Our target is a polymer-forming cytoskeletal protein from an Acidobacteriota bacterium: MKLRLRTADQVLGFLDKGTNVTGELEFTGTLRIDGNFHGSISTGDMLIIGEHALVHADIKVGEIEIHGQIFGRVEAKRRLEISASGRVRGDICTPVLLVNAGAVLDGRIEMAGDASQDITVATPPIAEQQNSRREEN

And we start from this 69-residue minibinder: SPNGPKRERVEFNREDLRDEKRIDEMIDRFVDKAGVENPEELKRVLRTYVRRNREQGADEVELELEVNN

Structure prediction before any mutation:
Amino acid sequence: MKLRLRTADQVLGFLDKGTNVTGELEFTGTLRIDGNFHGSISTGDMLIIGEHALVHADIKVGEIEIHGQIFGRVEAKRRLEISASGRVRGDICTPVLLVNAGAVLDGRIEMAGDASQDITVATPPIAEQQNSRREEN
Amino acid sequence: SPNGPKRERVEFNREDLRDEKRIDEMIDRFVDKAGVENPEELKRVLRTYVRRNREQGADEVELELEVNN
């Protein structure tokens, strides 16, 4: 199931606490999820994960604020913020990462510099771990 | 029933958005036509979403739902 939403310019709750949706969600504008979602989410704009939300998804957004729980991969083109209540288990990719005290991030962090493929957060200037291990054919 | 991806689209204009009963009926028909596996929960979710758009002063709302088989 793929669901496309066009929202107003205001922040709108999509999925209330205690509800469940599974599928591919695509939207424009700013959307807040407060319930349970499974699948994938994409927007060029902003996603807010409410404090009670539980999201098992691959997420590709412009910006994201995380106050609840995410299991999966999160790509934020401009900005990813994890609030004190936010919990992320999985990989994240973003050029700007804000982690508030109390947040939990368990997974890999990739800082996306304009289409760089060898970026790791902890990698020294020499890319010994990832690029030199296995190559070629 | 036909076996392929089904795409349903619905648009709510300003008159539709002023009538909560019409919103509910349009959502119910939209979800039912798409043939989703959990229609009752999705109906509740989408009714709430459209009503919130109305409360925020939206003049129109558009939804698209695709179901793959």
């Amino acid at each position: 199931m793929k669901l496309r939403l066009r929202t107003a310019d205001q922040v709108l709750g999509f999925l209330d606490k205690g509800t469940n949706v599974t599928g591919e969600l695509e939207f424009t504008g700013t959307l807040r999820i407060d319930g349970n979602f499974h699948g994938s989410i994409s927007t060029g704009d902003m996603l807010i994960i409410g404090e009670h939300a539980l999201v098992h998804a691959d997420i590709k957004v412009g910006e994201i604020e995380i106050h609840g729980q995410i299991f999966g991969r999160v790509e934020a083109k401009r900005r990813l913020e994890i609030s004190a209540s936010g919990r992320v288990r999985g990989d994240i990719c973003t050029p700007v990462l804000l982690v508030n005290a109390g947040a939990v991030l368990d997974g890999r962090i990739e800082m996306a510099g304009d289409a760089s493929q060898d970026i790791t957060v902890a990698t020294p200037p020499i890319a010994e771990q990832q690029n030199s291990r296995r190559e070629e054919n | 029933s036909p076996n392929g991806p089904k795409r349903e689209r619905v648009e709510f204009n300003r008159e539709d958005l002023r009538d909560e009963k019409r919103i509910d009926e349009m959502i119910d028909r939209f979800v039912d036509k798409a043939g989703v596996e959990n229609p009752e929960e999705l109906k509740r979710v989408l009714r709430t979403y459209v009503r919130r758009n109305r409360e925020q002063g939206a003049d129109e709302v558009e939804l698209e739902l695709e179901v793959n088989n």

Let's get to know the site, which lies near the target's N terminus. The binder's second strand pairs with the target's K2, R4 and R6 through backbone hydrogen bonds. Alongside it, the binder's third helix covers a hydrophobic patch that includes the target's L3, L5, L12 and F14, and reaches its polar D16 and N20.

Every structure we discuss is a computer prediction, and every effect is calculated from that modelled interface rather than measured. Each candidate mutates the binder, starting from the best design so far, and is compared with that design.

## Candidate 1

We begin with R52->L and E64->Y. R52 forms a salt bridge with the target's D16 and a hydrogen bond to its G13 backbone. E64 meets the target's R4 through both backbone pairing and a salt bridge.

This candidate is predicted to bind far worse, and no reliable bound arrangement emerges. Both mutations remove a charge from beside its opposite, which is a plausible cause, though we cannot separate their effects.

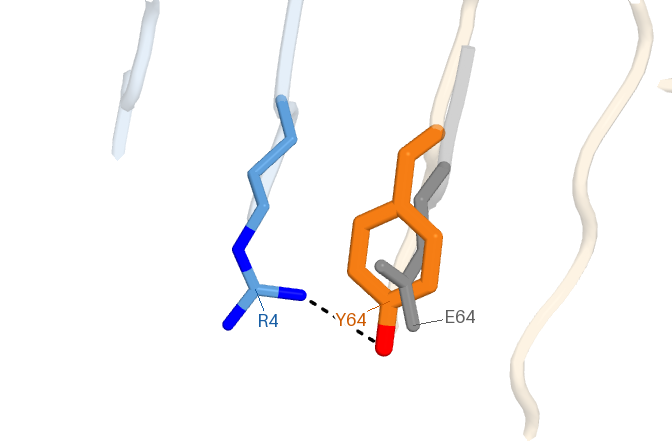
E64->Y beside the target's R4, with the old side chain in gray, the new one in orange and the target in blue. Throughout, dashed lines are the polar contacts of just the one model drawn; the text follows the consensus of the predictions, so the two can differ.

## Candidate 2

Now take L46->F and E66->P. L46 rests against the target's L3, and E66 pairs with the backbone of its K2.

The pair is computed to be strongly unfavorable, leaving the binder's placement uncertain. Proline lacks the backbone NH used in strand pairing, and phenylalanine may crowd the patch, so either could be responsible.

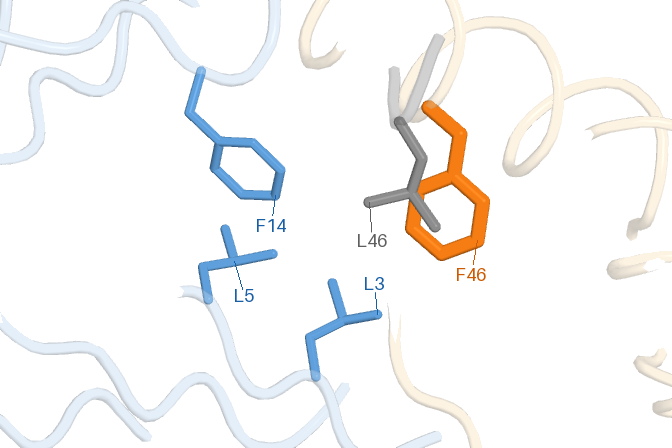
L46->F with the target's L3, L5 and F14.

## Candidate 3

Next come N53->L and E62->W. N53 touches the target's L12, while E62 lies along its R6, backbone bonded to backbone.

The prediction is worse binding. Both new residues keep those contacts, so the contacts don't explain the loss. Perhaps a negative charge suits the neighborhood of that arginine better than a large ring does.

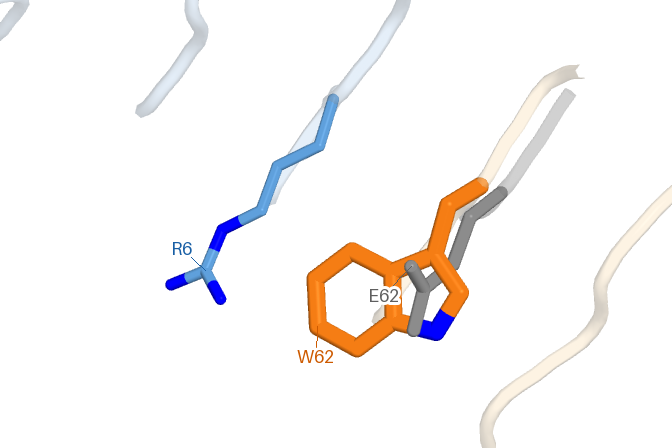
E62->W next to the target's R6.

## Candidate 4

With R52->H and E64->W, we return to the residues that form salt bridges with the target's D16 and R4.

Together they are predicted to be severely damaging, and we have no trustworthy complex to inspect. Histidine is short and mostly neutral, and tryptophan is uncharged, so probably neither can replace the original charge pairing.

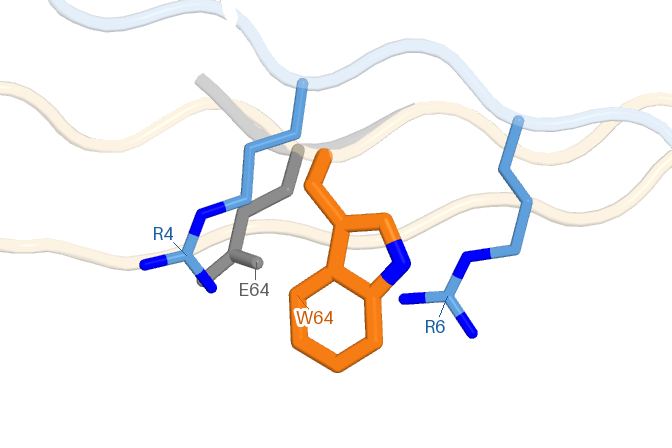
E64->W with the target's R4 and R6.

## Candidate 5

Consider two strand neighbors, E64->R and L65->F. E64 pairs with the target's R4, and L65 sits against its M1 and L3.

Predicted binding is much worse, again without a dependable bound structure. Arginine facing arginine suggests repulsion, although the bulkier phenylalanine may contribute. The starting design remains our reference.

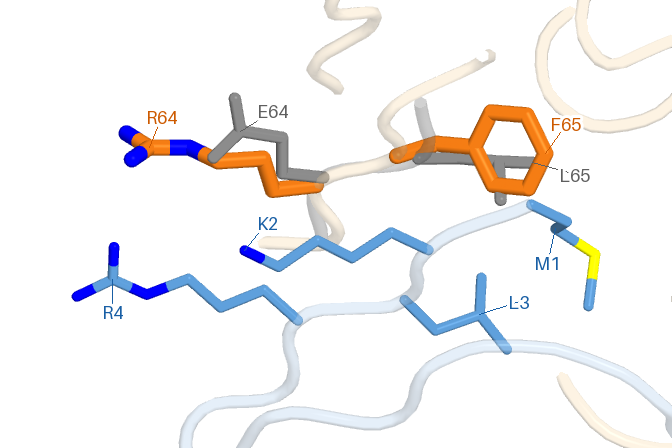
E64->R and L65->F along the target's M1, K2, L3 and R4.

## Candidate 6

What about N53->A and D59->K? N53 contacts the target's L12, while D59 sits in a loop with no lasting contact across the interface.

This combination is computed to be favorable and becomes the best design so far. A53 still touches the target's L12, the binder's Y49 now joins it, and Q56 gains a hydrogen bond to the target's V11 backbone. A smaller side chain may let the helix settle closer, but the loop's charge reversal could matter too.

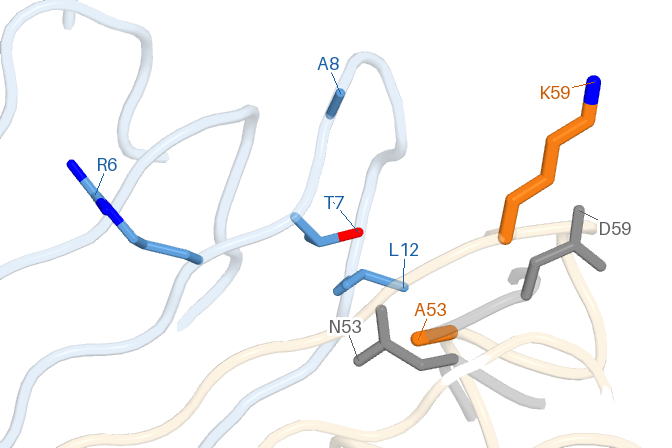
N53->A and D59->K with the target's R6, T7, A8 and L12.

## Candidate 7

On that background we try P5->V and Q56->R. The binder's P5, in its first strand, has no regular target partner. Q56 touches the target's L12 and bonds to its V11 backbone.

The candidate is predicted to bind better, so we carry both mutations forward. R56 keeps those interactions and adds the target's Q10, while R52 stops resting against the target's G13. Arginine's longer reach is an appealing explanation, though V5, still without a partner, could act indirectly.

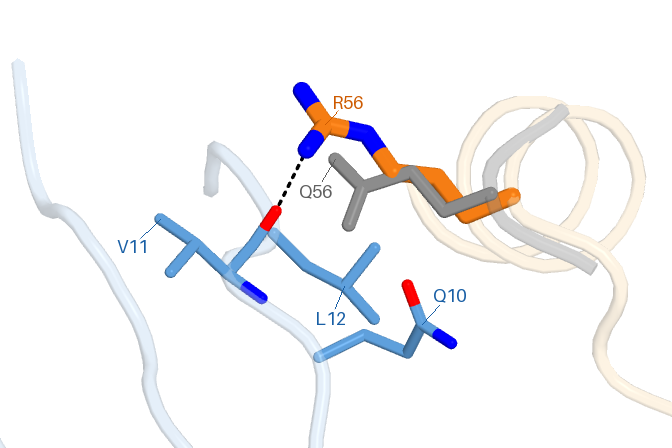
Q56->R beside the target's Q10, V11 and L12.

## Candidate 8

Here the mutations are R56->A and L65->M. R56 engages the target's Q10, V11 and L12, and L65 touches its M1 and L3.

They are predicted to be tolerated, with essentially no change, and we leave the best design so far as it is. A56 retains only the target's Q10 and M65 only its M1. Meanwhile, the binder's L42 and V45 gain contact with the target's M1 and V21, respectively, which may compensate.

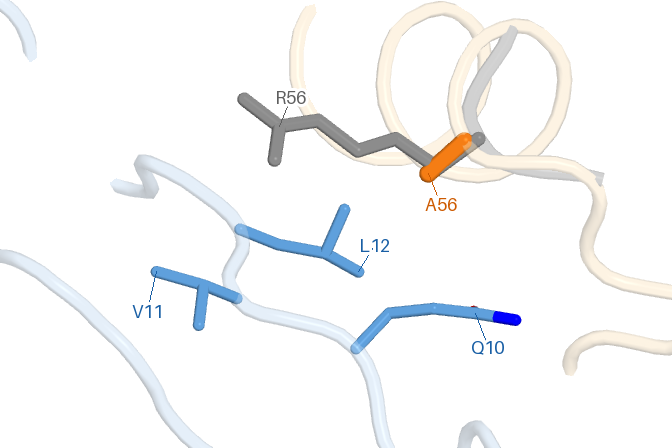
R56->A with the target's Q10, V11 and L12.

## Candidate 9

Now we pair R56->L with A58->D. R56 lies against the target's Q10 and L12 and bonds to its V11 backbone, while A58 just grazes its T7.

The result is computed to be highly unfavorable. L56 stays against the target but loses the hydrogen bond, and D58 only brushes the target's T7, A8, Q10 and L12. The binder's Y49 and V61 gain contact with T7, but its E60 loses a backbone hydrogen bond there. Lost bonds and a poorly accommodated charge may both count.

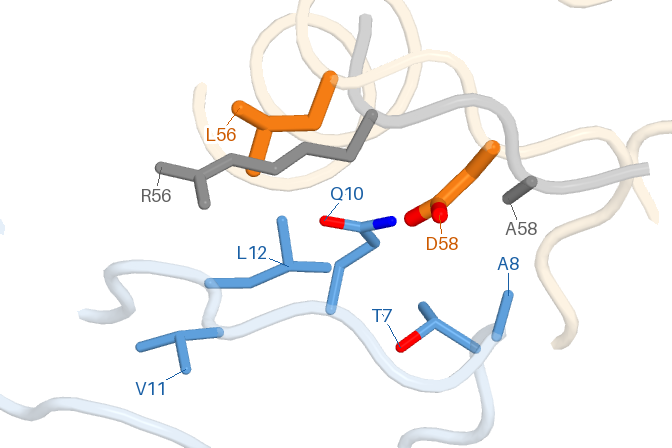
R56->L and A58->D with the target's T7, A8, Q10, V11 and L12.

## Candidate 10

Let's turn to V36->W and E64->Q. V36 touches the target's M1 from a loop, and E64 makes the salt bridge with its R4.

We get far worse predicted binding. Q64 preserves the backbone pairing but not the salt bridge. W36 still meets the target's M1, yet the binder's L65 loses M1, and its L63 and E60 lose their links to the target's L5 and T7. The missing charge, the added bulk or both may loosen the strand.

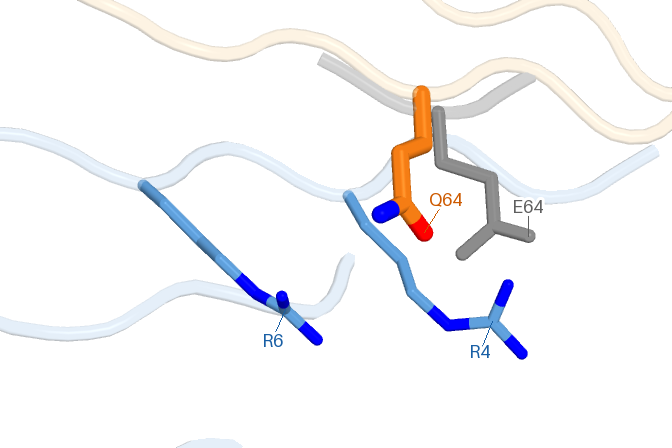
E64->Q beside the target's R4 and R6.

## Candidate 11

This one combines L42->S and R56->A. L42 lightly contacts the target's M1 and L3, and R56 spans its Q10 to L12.

The combination is predicted to be damaging. S42 only skims the target's M1, A56 keeps just its Q10, and the hydrogen bond to its T7 now comes from the binder's Y49 instead of E60. Since R56->A is tolerated in candidate 8, suspicion falls on a small polar serine in hydrophobic surroundings, although neither mutation is tested alone.

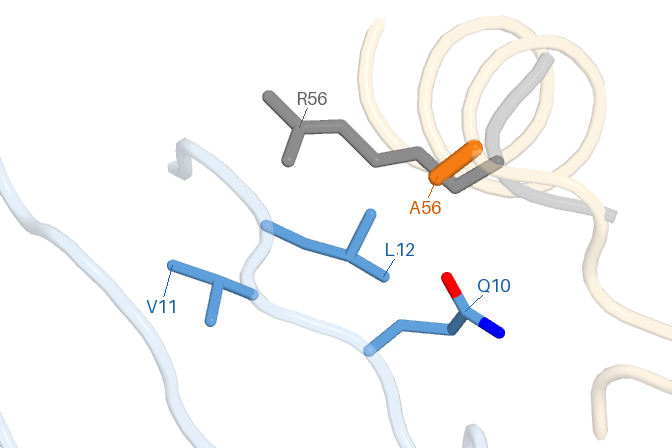
R56->A near the target's Q10, V11 and L12.

## Candidate 12

E60->K and V67->R both add positive charge. E60 hydrogen bonds through its backbone to the target's T7, and V67 has no consistent target contact.

This candidate is predicted to bind worse. K60 keeps its bond and R67 finds no partner, but the binder loses the E62 salt bridge to the target's R6 and the R56 bond to its V11. Extra positive charge probably sits poorly beside a target strand carrying K2, R4 and R6.

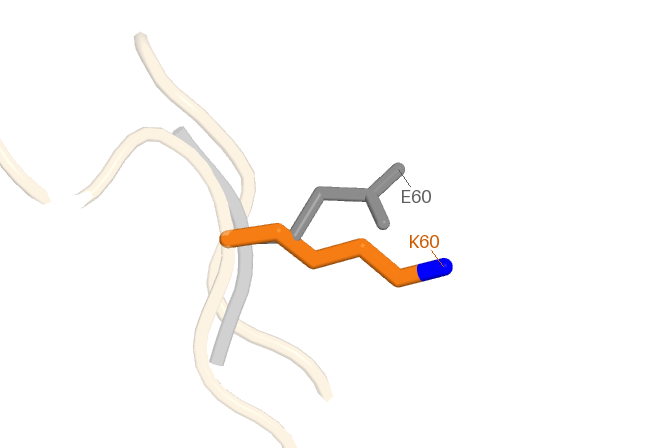
E60->K, with no target residue near enough to be drawn.

## Candidate 13

Suppose we make R56->A together with L63->I. R56 contacts the target's Q10 to L12 loop, and L63 leans on its L5.

That is computed to be unfavorable. A56 again keeps only the target's Q10, and I63 still reaches its L5. Comparison with candidate 8 hints that isoleucine's branching fits less well, but the contacts alone don't show why.

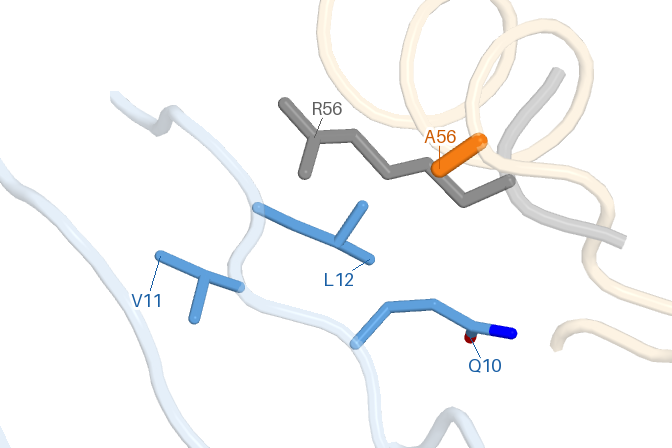
The target's Q10, V11 and L12 alongside R56->A.

## Candidate 14

Our next pair is E41->M and E64->R. E41 touches the target's T19 and N20 and bonds to the N20 backbone, while E64 pairs with the target's R4.

The predicted damage is large. M41 keeps only the T19 contact, R64 holds the backbone pairing without the salt bridge, and R56 loses its bond to the target's V11. Like charges facing each other are again a likely cost, possibly compounded by letting go of N20.

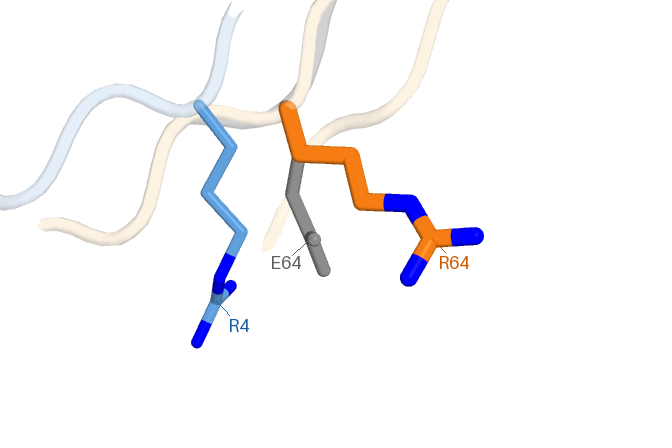
E64->R next to the target's R4.

## Candidate 15

Both L46->F and R56->I lie in the third helix. L46 contacts the target's L3, and R56 its Q10, V11 and L12.

Binding is predicted to be much worse. F46 still touches the target's L3, I56 retains only its L12, and the binder's L63 comes away from the target's L5. The ring may be displacing the neighboring strand, while isoleucine's side chain cannot supply arginine's hydrogen bond.

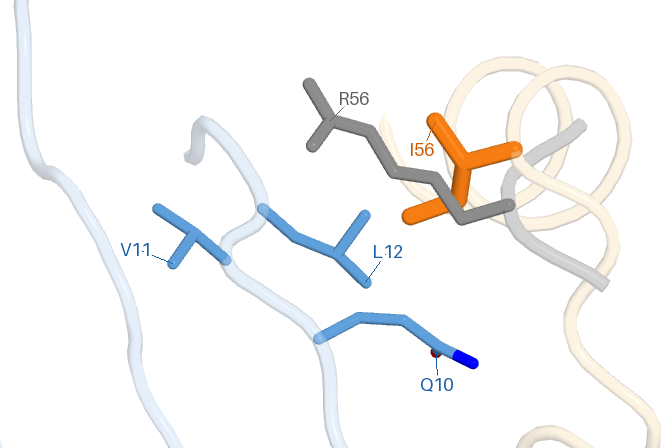
R56->I with the target's Q10, V11 and L12.

## Candidate 16

Now for E41->Y and L63->G. E41 sits against the target's T19 and N20, bonding to the latter's backbone, and L63 covers the target's L5.

These are computed to be very unfavorable, and the binder cannot be placed with confidence. Glycine removes a hydrophobic side chain and tends to destabilize strands, and tyrosine may not reproduce glutamate's hydrogen bond.

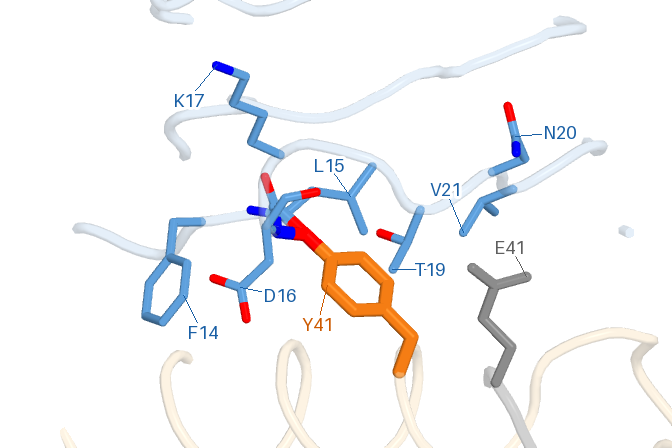
E41->Y among the target's F14, L15, D16, K17, T19, N20 and V21.

## Candidate 17

Take L46->V and A58->Q. L46 reaches the target's L3, and A58 makes only glancing contact with its T7.

This pair is predicted to be highly damaging. V46 no longer holds any steady target contact. Q58 picks up the target's A8, but E60 loses its bond to the target's T7. Valine may be too short where phenylalanine is too bulky, though each comes with a second mutation.

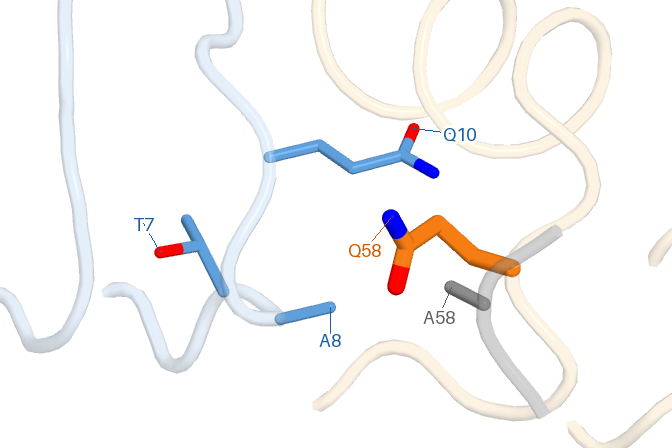
A58->Q with the target's T7, A8 and Q10.

## Candidate 18

Here we have V36->P and L42->M. V36 rests on the target's M1, and L42 only brushes its M1 and L3.

The mutations are predicted to be advantageous, and we keep both. M42 now lies against the target's M1, while P36 gives up that contact. Along the helix, T48 gains the target's D16, Y49 trades the target's L12 for T7 and G13, and V45 loses the target's F14 and L15. Flexible methionine may reach M1 more easily, or proline may reshape the loop.

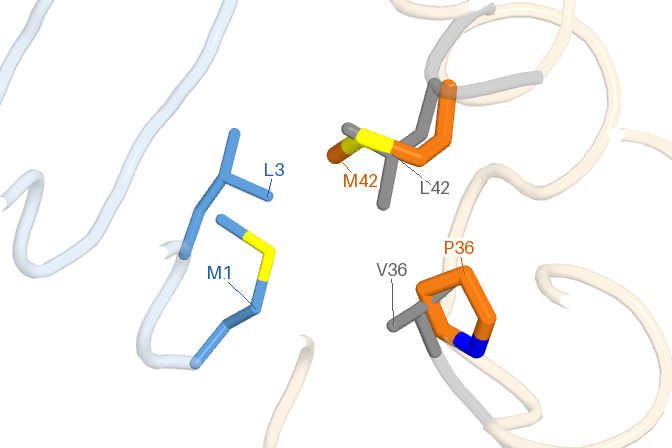
L42->M and V36->P with the target's M1 and L3.

## What the target wants

Our best design overall is this one: SPNGVKRERVEFNREDLRDEKRIDEMIDRFVDKAGPENPEEMKRVLRTYVRRARERGAKEVELELEVNN

It carries P5->V, V36->P, L42->M, N53->A, Q56->R and D59->K. It is predicted to bind far better than the starting design, with a confidently modelled interface.

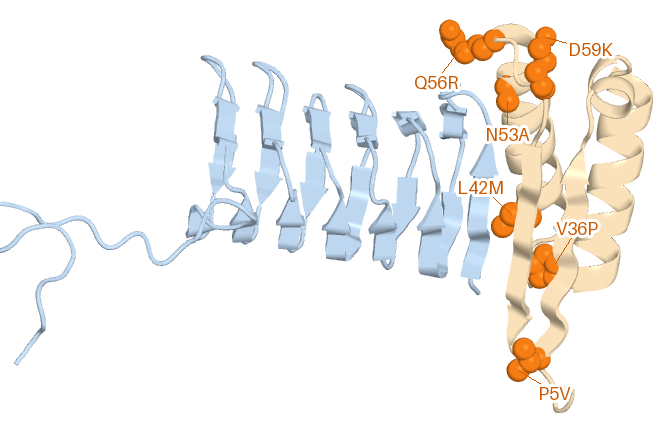
The whole final complex, with the target in pale blue, the binder in pale orange and the side chains that differ from the start as orange spheres.

So what do the predictions favor? Remember that the mutations come in pairs, so preferences at single positions are inferences. First, they favor a strand that pairs with the target's backbone and answers its positive charge, with the binder's E62 facing the target's R6 and E64 facing its R4. Every candidate that replaces E64 is predicted to bind far worse, even with glutamine.

Second, they favor well-fitted hydrophobic side chains over the target's M1, L3 and L5. On the binder, that means methionine at 42 and leucine at 46, 63 and 65, although methionine appears tolerated at 65. The binder's Y49 also covers this patch, but is never varied.

Third, they favor polar partners around the rim: E41 for the target's N20, R52 for its D16, and a long arginine at 56 near its L12, with a small alanine close by at 53. Alanine at 56 can be tolerated, whereas leucine and isoleucine there appear only in strongly unfavorable pairs.

Finally, the predictions argue against giving up the salt bridges, adding positive charge to the pairing strand, putting proline or glycine within it, or changing the size of the binder's L46.